The starting design is a 119-residue nanobody set against AA11 family lytic polysaccharide monooxygenase A from Aspergillus fumigatus. Nothing here has been measured: every structure and every effect on binding is a prediction.

Target sequence: HMEMSWPYPLRSRFDPQVPEEDIDYSMTSPLNSDGSNFPCKGYQTNTPWRATAQYTAGQTYNMTITGSATHGGGSCQLSLSYDNGKTFKVIQSMEGGCPLVSKYNFKIPGDVANGQALFAWTWYNLIGNRELYMNCADVVISGGTGTPSSFESAYPDLFVANVGNGCSTVEGRETVFANPGDQVIYGGTVTPSSPAFPICH

Starting binder sequence: EVQLLESGGGEVQPGGSLRLSCAASGFTFSDDGMSWYRQAPGKQREWVSVIFIGGFTQYAESVKGRFTISRDNAKNTLYLQMSSLRAEDTAVYYCAKVNIIDGRRSHYWGQGTLVTVKP

Predicted structure:
């Protein structure tokens, strides 16, 4: 069980401004296997928008992952949504070894759109039940040259599995994304020559 | 040990200015968001302002445009520049940070510094 601890997810215990009654103390838990709280544990629909991170396009930032069990690692993606979670597009993939490391650098692409966005972390655990971990943070982006439409055309869709959608990962096999985008970190047993797995339609 | 030591409070006339400081020790200052709270006599402690990791700031509506939060990571110091002060700003001001104790969010508080705006 792991959670994104920075940028602060919606309803995060790490965020000083979340009212106590609104904190999700189960943020380290995966999404429901039937997809009933996909995406973002549903929090993008019932939490007033409030950014705690501001990103300038083209710049490098860090994110952190904290929790009790890394399940031998697995694979993660970082993604953005400009439509409050209806679509997510990948800006970075960590194929294997995620989150055996608790801190990852990432670059905000120069051609993103500006304004309000969700920043999402997703994780497919290596060992244990077939699960999708997902936390989303409100962020503000500036200095980008694109629009939501051009960003969505240029960047790959978020990989979605283990949420009752007919796509499942396999225990003991690191997920290798078919469409990982241009920014990829390799860990665990994954190399640039590793074939995509699983293949979902 | 986390320590937060506020200073800079005092008496001021309406419309005046003060700068509060909070000296921090016992943690990696640059890795935490820092906040100001205040407590007027007979009232609950209320949030005033926050500065997040990376420098993004937010303010309570009652102080927006009049107060400016800032930090100096090299000096482990949080600041609150207060201007256009009003009688309702009279309070003890506390700096604070989030701490996680047994998985639950908690706050560390300083001892506070008193700001009095004369009628």
């Amino acid at each position: 069980h792991m959670e994104m601890s920075w940028p602060y997810p919606l309803r995060s215990r790490f965020d000083p401004q979340v009212p106590e009654e609104d904190i999700d103390y189960s943020m380290t838990s995966p999404l429901n296997s039937d997809g009933s709280n996909f995406p973002c544990k549903g929090y993008q629909t019932n939490t007033p928008w409030r950014a705690t991170a501001q990103y300038t396009a083209g710049q490098t930032y860090n994110m952190t992952i904290t929790g009790s069990a890394t399940h031998g690692g697995g694979s993660c993606q970082l993604s953005l949504s400009y439509d409050n979670g209806k679509t997510f597009k990948v800006i970075q993939s960590m194929e294997g070894g995620c989150p055996l490391v608790s801190k990852y650098n990432f670059k905000i692409p120069g051609d993103v759109a500006n304004g309000q966005a969700l920043f999402a972390w997703t994780w497919y655990n290596l060992i244990g039940n077939r699960e999708l971990y997902m936390n989303c943070a409100d962020v503000v982006i500036s200095g980008g040259t694109g629009t939501p439409s051009s960003f969505e055309s240029a960047y790959p869709d978020l990989f979605v599995a283990n949420v009752g959608n007919g796509c499942s990962t396999v225990e003991g096999r690191e997920t290798v994304f078919a469409n990982p985008g241009d920014q990829v970190i390799y860990g665990g047993t994954v190399t640039p020559s590793s074939p995509a797995f699983p293949i979902c339609h | 040990e986390v320590q937060l030591l506020e200073s800079g409070g005092g008496e001021v006339q309406p419309g005046g200015s003060l700068r509060l400081s909070c000296a921090a020790s016992g943690f990696t200052f640059s890795d935490d968001g820092m906040s100001w709270y205040r407590q007027a006599p007979g009232k609950q402690r209320e949030w005033v302002s926050v500065i997040f990791i990376g420098g993004f700031t937010q303010y309570a509506e009652s102080v927006k445009g009049r107060f400016t939060i800032s930090r100096d990571n090299a000096k482990n110091t949080l600041y609150l520049q207060m201007s256009s002060l009003r009688a309702e700003d009279t309070a003890v001001y506390y700096c604070a940070k989030v701490n996680i104790i047994d998985g639950r969010r908690s706050h560390y508080w300083g001892q506070g510094t008193l700001v009095t705006v004369k009628p």

Residues are numbered sequentially along each chain, not by an antibody scheme. The binder's CDR3 lies along the target loop that begins around R13, reaching helical E20 and nearby Y25. Its CDR2 covers target W6, Y8 and the stretch from A51 to Q54, while binder W47 and V50 rest against target Q17. Each variant is made from, and compared with, the best design so far, called the parent.

The first variant, F56L, replaces a CDR2 ring that lies against target A51, T52 and Q54. With F56L, the binder is expected to bind less tightly, though this is uncertain, and the parent stays. The pose shifts and L56 finds no stable contact, suggesting that the ring helps seat this parent.

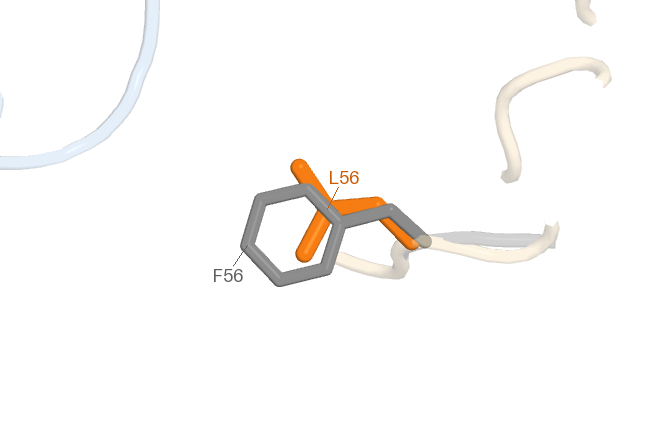
F56L, with the parent laid onto the new pose, the old side chain gray and the new orange; target residues, blue in close-ups, are too distant to draw here. In every panel, a dashed line is a polar contact in that particular model; some don't hold up in repeat predictions, and the text doesn't count them.

F52L+V98F alters binder F52, which touches target Y8, P16 and T52, and binder V98, which also meets P16. According to the prediction, this variant binds far worse than the parent, and it is dropped. No reliable pose emerges. Shrinking one neighbor of P16 while enlarging another may spoil the fit, but their effects cannot be separated.

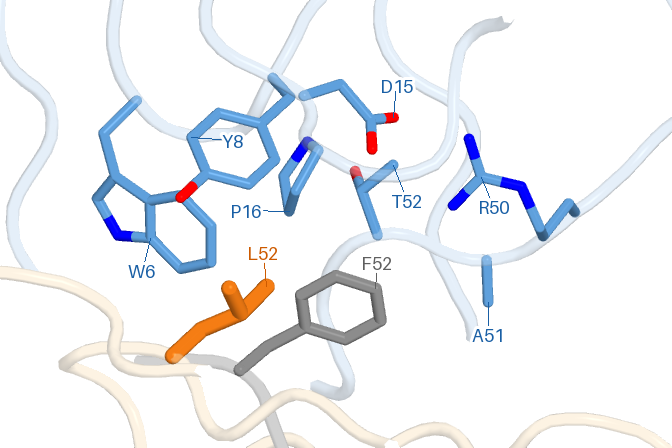
F52L with target W6, Y8, P16, T52 and their neighbors.

G103D adds an acidic side chain where the CDR3 backbone hydrogen-bonds to target R13. The variant is predicted to be affinity-preserving, and the parent stays. The bond persists and binder R105 gains contact with target P16, but the aspartate forms no salt bridge with R13, which may be why it adds nothing.

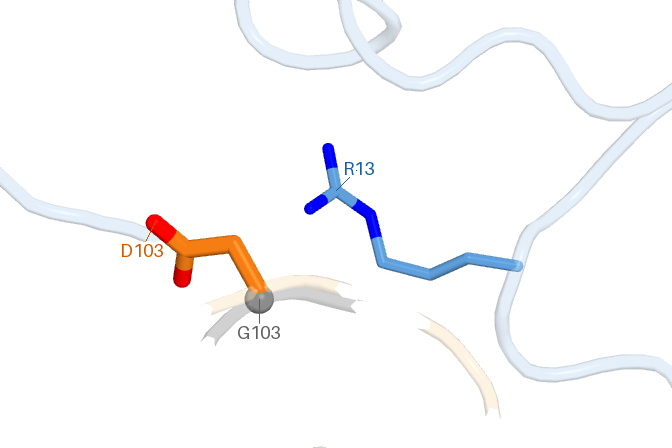
G103D beside target R13.

I53P+Q58N changes CDR2, where I53 leans on target W6 and Q58 hydrogen-bonds to the backbone of target A51. With this pair, the model suggests, the binder may well bind more avidly, and the variant becomes the parent. P53 still meets W6, while N58 switches to target Q17, touching it and hydrogen-bonding to it. Binder G33 also gains a backbone hydrogen bond to target Y8. Proline may stiffen the loop and the shorter amide may suit Q17, but this variant alone credits neither.

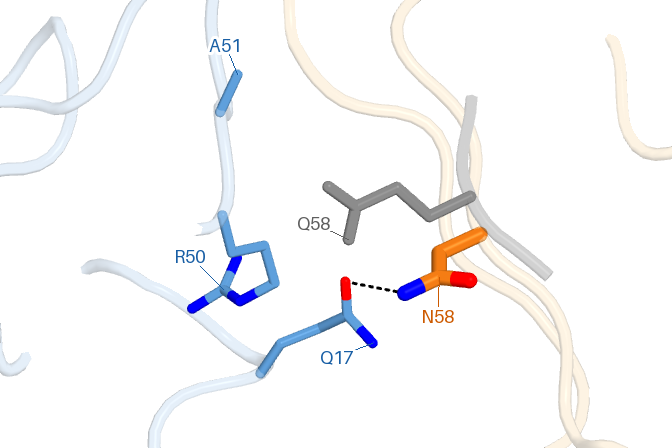
Q58N among target Q17, R50 and A51.

G33A adds a methyl group to that CDR1 glycine, whose contact is the backbone bond to target Y8. G33A makes predicted binding much stronger and is carried forward. Alanine keeps the bond and nestles against target Y8 and P16. Its methyl probably fills a small gap between their rings, burying nonpolar surface.

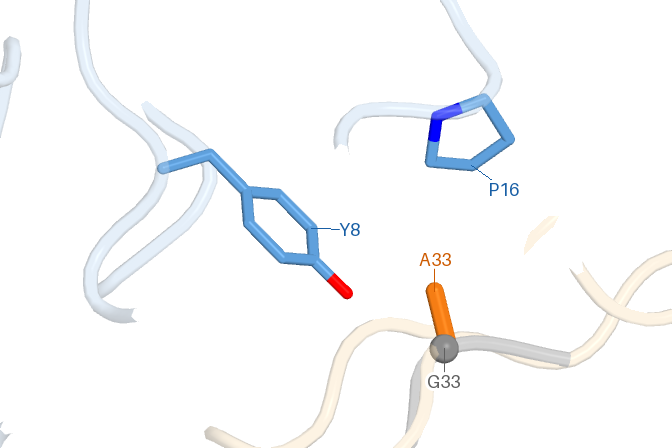
G33A with target Y8 and P16.

G103W puts the largest side chain on the binder glycine whose backbone bonds to target R13. This variant is computed to bind far less tightly than the parent and is discarded. It has no dependable pose, so contacts cannot explain the loss. Since aspartate was tolerated, excess bulk is a likelier cause than a strict need for glycine.

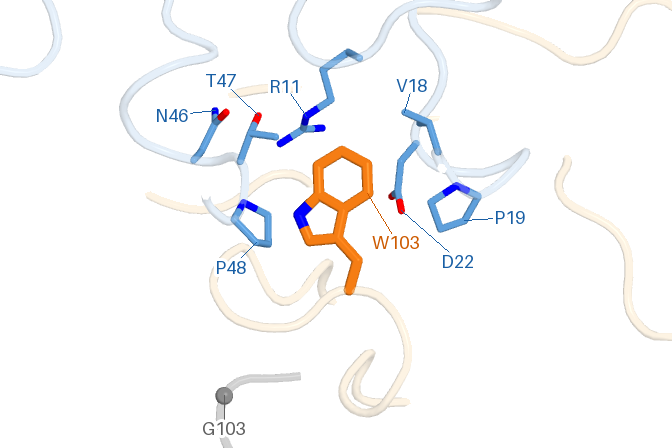
G103W, with the parent laid onto the new pose, near target residues including R11, V18, P19 and D22.

N58Q restores the longer amide at the binder position that hydrogen-bonds to target Q17. With N58Q, the binder is expected to bind less tightly, so N58 stays. Glutamine returns to the backbone of target A51 and touches R50, while a salt bridge between binder D31 and target K103 disappears. This isolates a benefit of asparagine, plausibly that its length suits the Q17 bond.

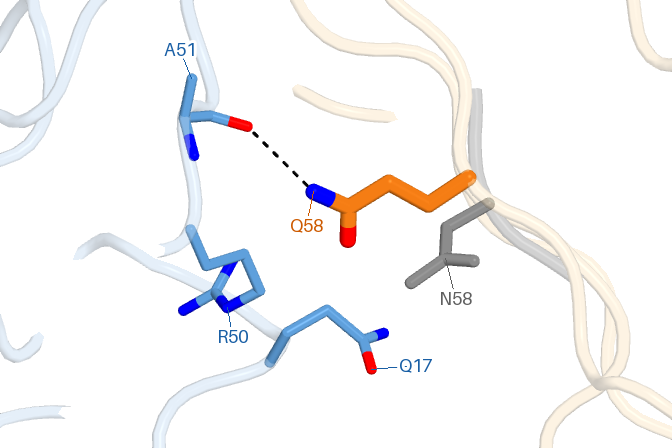
N58Q among target Q17, R50 and A51.

D31L+R104K replaces binder D31, the partner of target K103, and binder R104, which forms a salt bridge with target E20 and lies against Y25. According to the prediction, the variant binds about as well as the parent, which is retained. L31 only grazes target N62, and K104 keeps just the Y25 contact. The lost bridges seem to be worth little, as is common for charge pairs exposed to water.

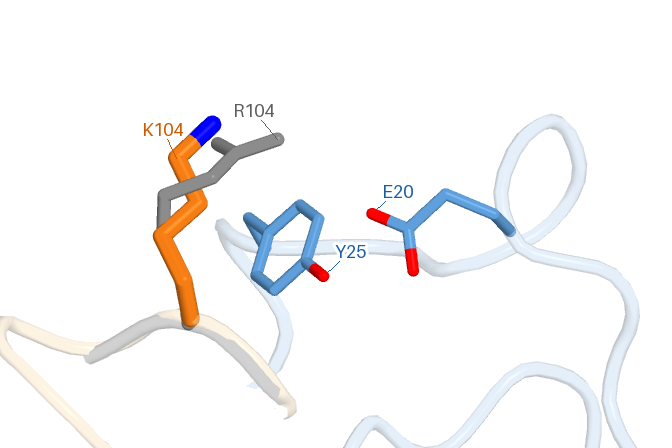
R104K with target E20 and Y25.

R105N shortens a CDR3 arginine that lies against target R13, P16 and I23, hydrogen-bonds to the backbones of D15, P16 and V18, and pairs with E20. Its own backbone bonds to target Y25. The variant is predicted to be strongly affinity-lowering and is dropped. The binder adopts a different pose, with residue 105 bonding to target G128, N129 and E171. Asparagine presumably lacks the reach, charge and hydrogen-bond donors to hold the original loop.

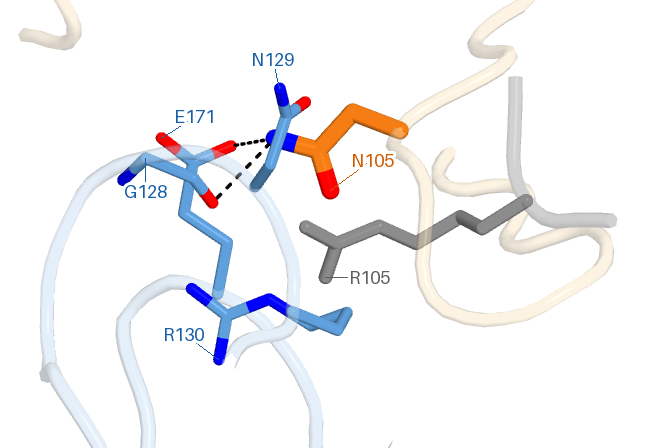
R105N, with the parent laid onto the new pose, near target G128, N129, R130 and E171.

F52S+R105I changes that same arginine together with binder F52, which now touches target Y8, P16, Q17 and T52. With both replacements, the modelled binder binds far less avidly, and the parent stays. No trustworthy pose is found. Isoleucine cannot supply arginine's side-chain hydrogen bonds and serine offers little nonpolar surface, so either could contribute.

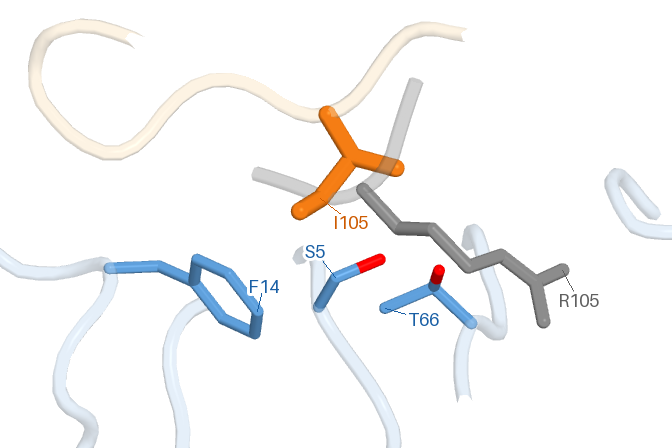
R105I, with the parent laid onto the new pose, near target S5, F14 and T66.

G55Q gives a side chain to a CDR2 glycine that only brushes target Q54. It makes predicted binding weaker and is not kept. Q55 has no lasting contact, and binder N58 loses its hydrogen bond to target Q17. Glycine may permit a backbone turn that positions the rest of CDR2.

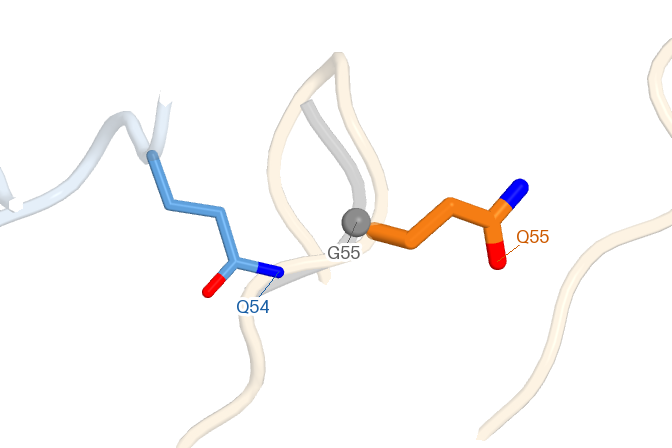
G55Q beside target Q54.

R104K now appears alone, replacing the binder arginine that meets target E20 and Y25. This variant is computed to bind about as tightly as the parent, which stays. Lysine again keeps the Y25 contact without the salt bridge, supporting the inference that this particular link to E20 is dispensable.

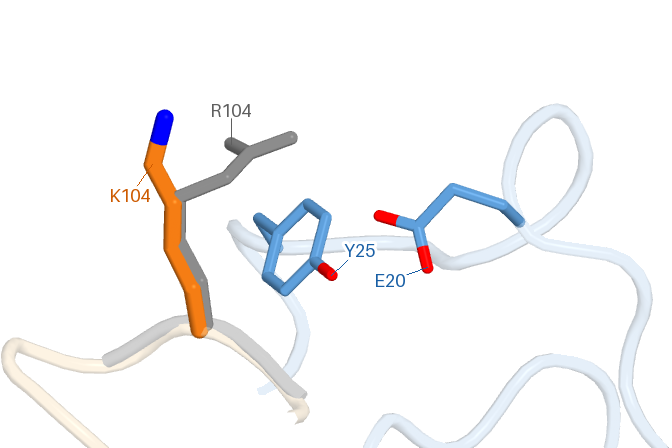
R104K as a single replacement, with target E20 and Y25.

V50Y enlarges a CDR2 valine that rests against target Q17. With V50Y, the binder is expected to bind far less tightly, so valine stays. Tyrosine still meets Q17, and binder F52 gains contact with target W6. However, binder A33 parts from target P16, binder F56 parts from target T52, and binder N58 loses its Q17 bond. The large ring probably wedges its neighbors out of position.

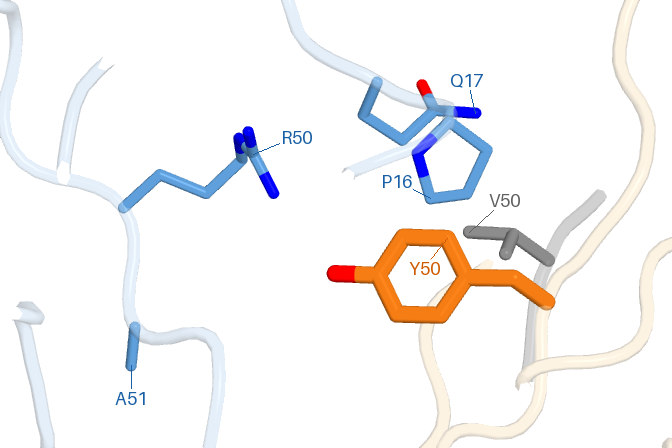
V50Y among target P16, Q17, R50 and A51.

F56L is tried on the current parent, where the ring touches target A51, T52, A53, Q54 and V140. According to the prediction, the variant binds better than the parent, and it takes the parent's place. Leucine keeps all of these contacts except V140, so the contacts do not explain the gain. The same replacement was probably harmful in the starting design. The intervening changes at binder positions 33, 53 and 58 may hold the pose well enough for leucine to settle in.

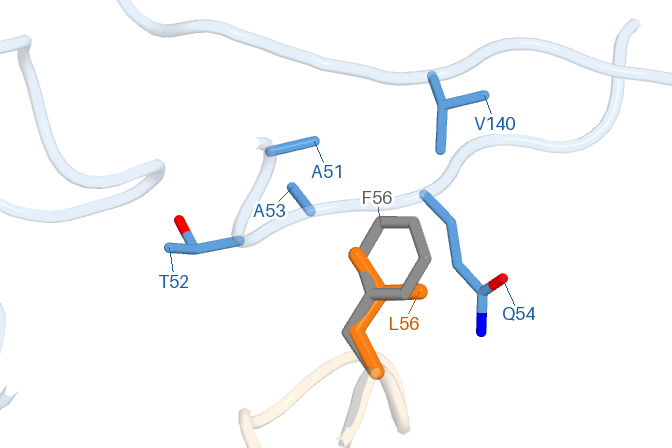
F56L with target A51, T52, A53, Q54 and V140.

A33G+F52E removes the binder's methyl against target Y8 and P16 and puts an acid in place of the ring touching Y8, P16, Q17 and T52. The variant is predicted to be roughly affinity-preserving, and the parent stays. G33 scarcely reaches Y8, and binder G54 loses a backbone bond to target Q54, but E52 lies against target W6 and Y8 and hydrogen-bonds to Y8. Given alanine's earlier value, glutamate may be compensating through a different grip on Y8, although F52E is not tested alone.

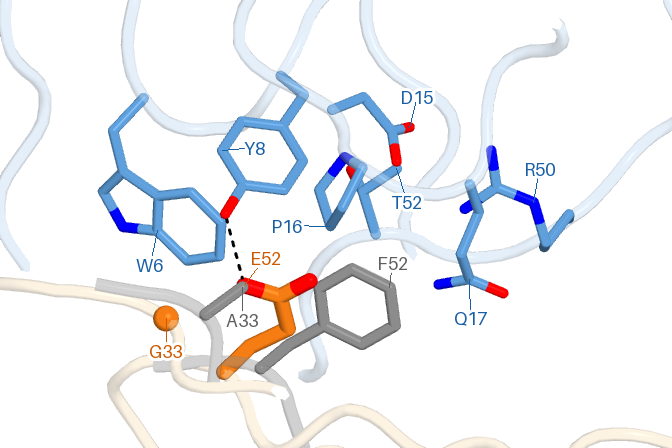
A33G+F52E with target W6, Y8, P16, Q17, T52 and their neighbors.

F52L on its own exchanges that ring, with its contacts to target Y8, P16, Q17 and T52, for a smaller aliphatic group. With F52L, the model suggests, the binder may well bind less avidly, and F52 is kept. Leucine reaches only T52. Binder W47 also loses contact with target Q17, and binder G54 its bond to target Q54. Being hydrophobic seems insufficient here: phenylalanine and glutamate both engage Y8, whereas leucine does not.

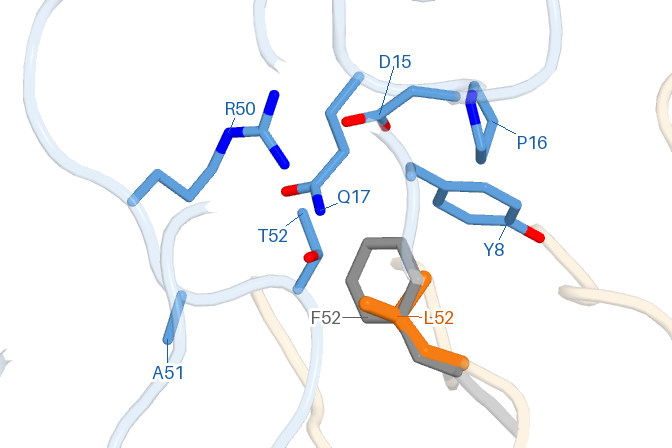
F52L with target Y8, P16, Q17, T52 and their neighbors.

The best design overall is G33A+I53P+F56L+Q58N. It is predicted to bind far better than the starting design, with a confidently modelled interface.

Final binder sequence: EVQLLESGGGEVQPGGSLRLSCAASGFTFSDDAMSWYRQAPGKQREWVSVIFPGGLTNYAESVKGRFTISRDNAKNTLYLQMSSLRAEDTAVYYCAKVNIIDGRRSHYWGQGTLVTVKP

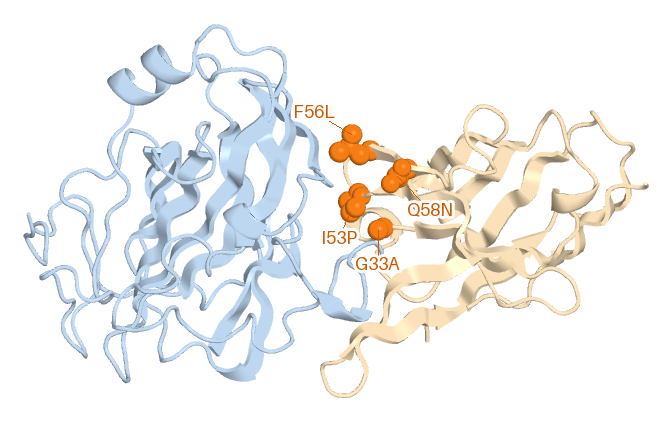
The final complex, with the target pale blue, the binder pale orange and the side chains changed from the start as orange spheres.

For this target, the predictions favor a binder anchored by R105, whose long, charged side chain ties the backbone of target D15, P16 and V18 to E20, with binder V98 and I100 covering target P16, R13 and F14. Around target Y8 and P16, they favor a small alanine at binder position 33 and a side chain at 52 that reaches Y8. Phenylalanine serves, and glutamate paired with G33 does about as well. Target Q17 is best met by compact V50 and the short amide of N58, alongside W47. In that setting, leucine is preferred at binder position 56, against target A51 to Q54. Binder P53 sits against target W6, though its separate contribution is unknown.

The salt bridges from binder positions 31 and 104 appear to matter little. The predictions argue against bulky aromatics at binder positions 50 and 103, glutamine at 55 or 58, leucine at 52, and giving up R105.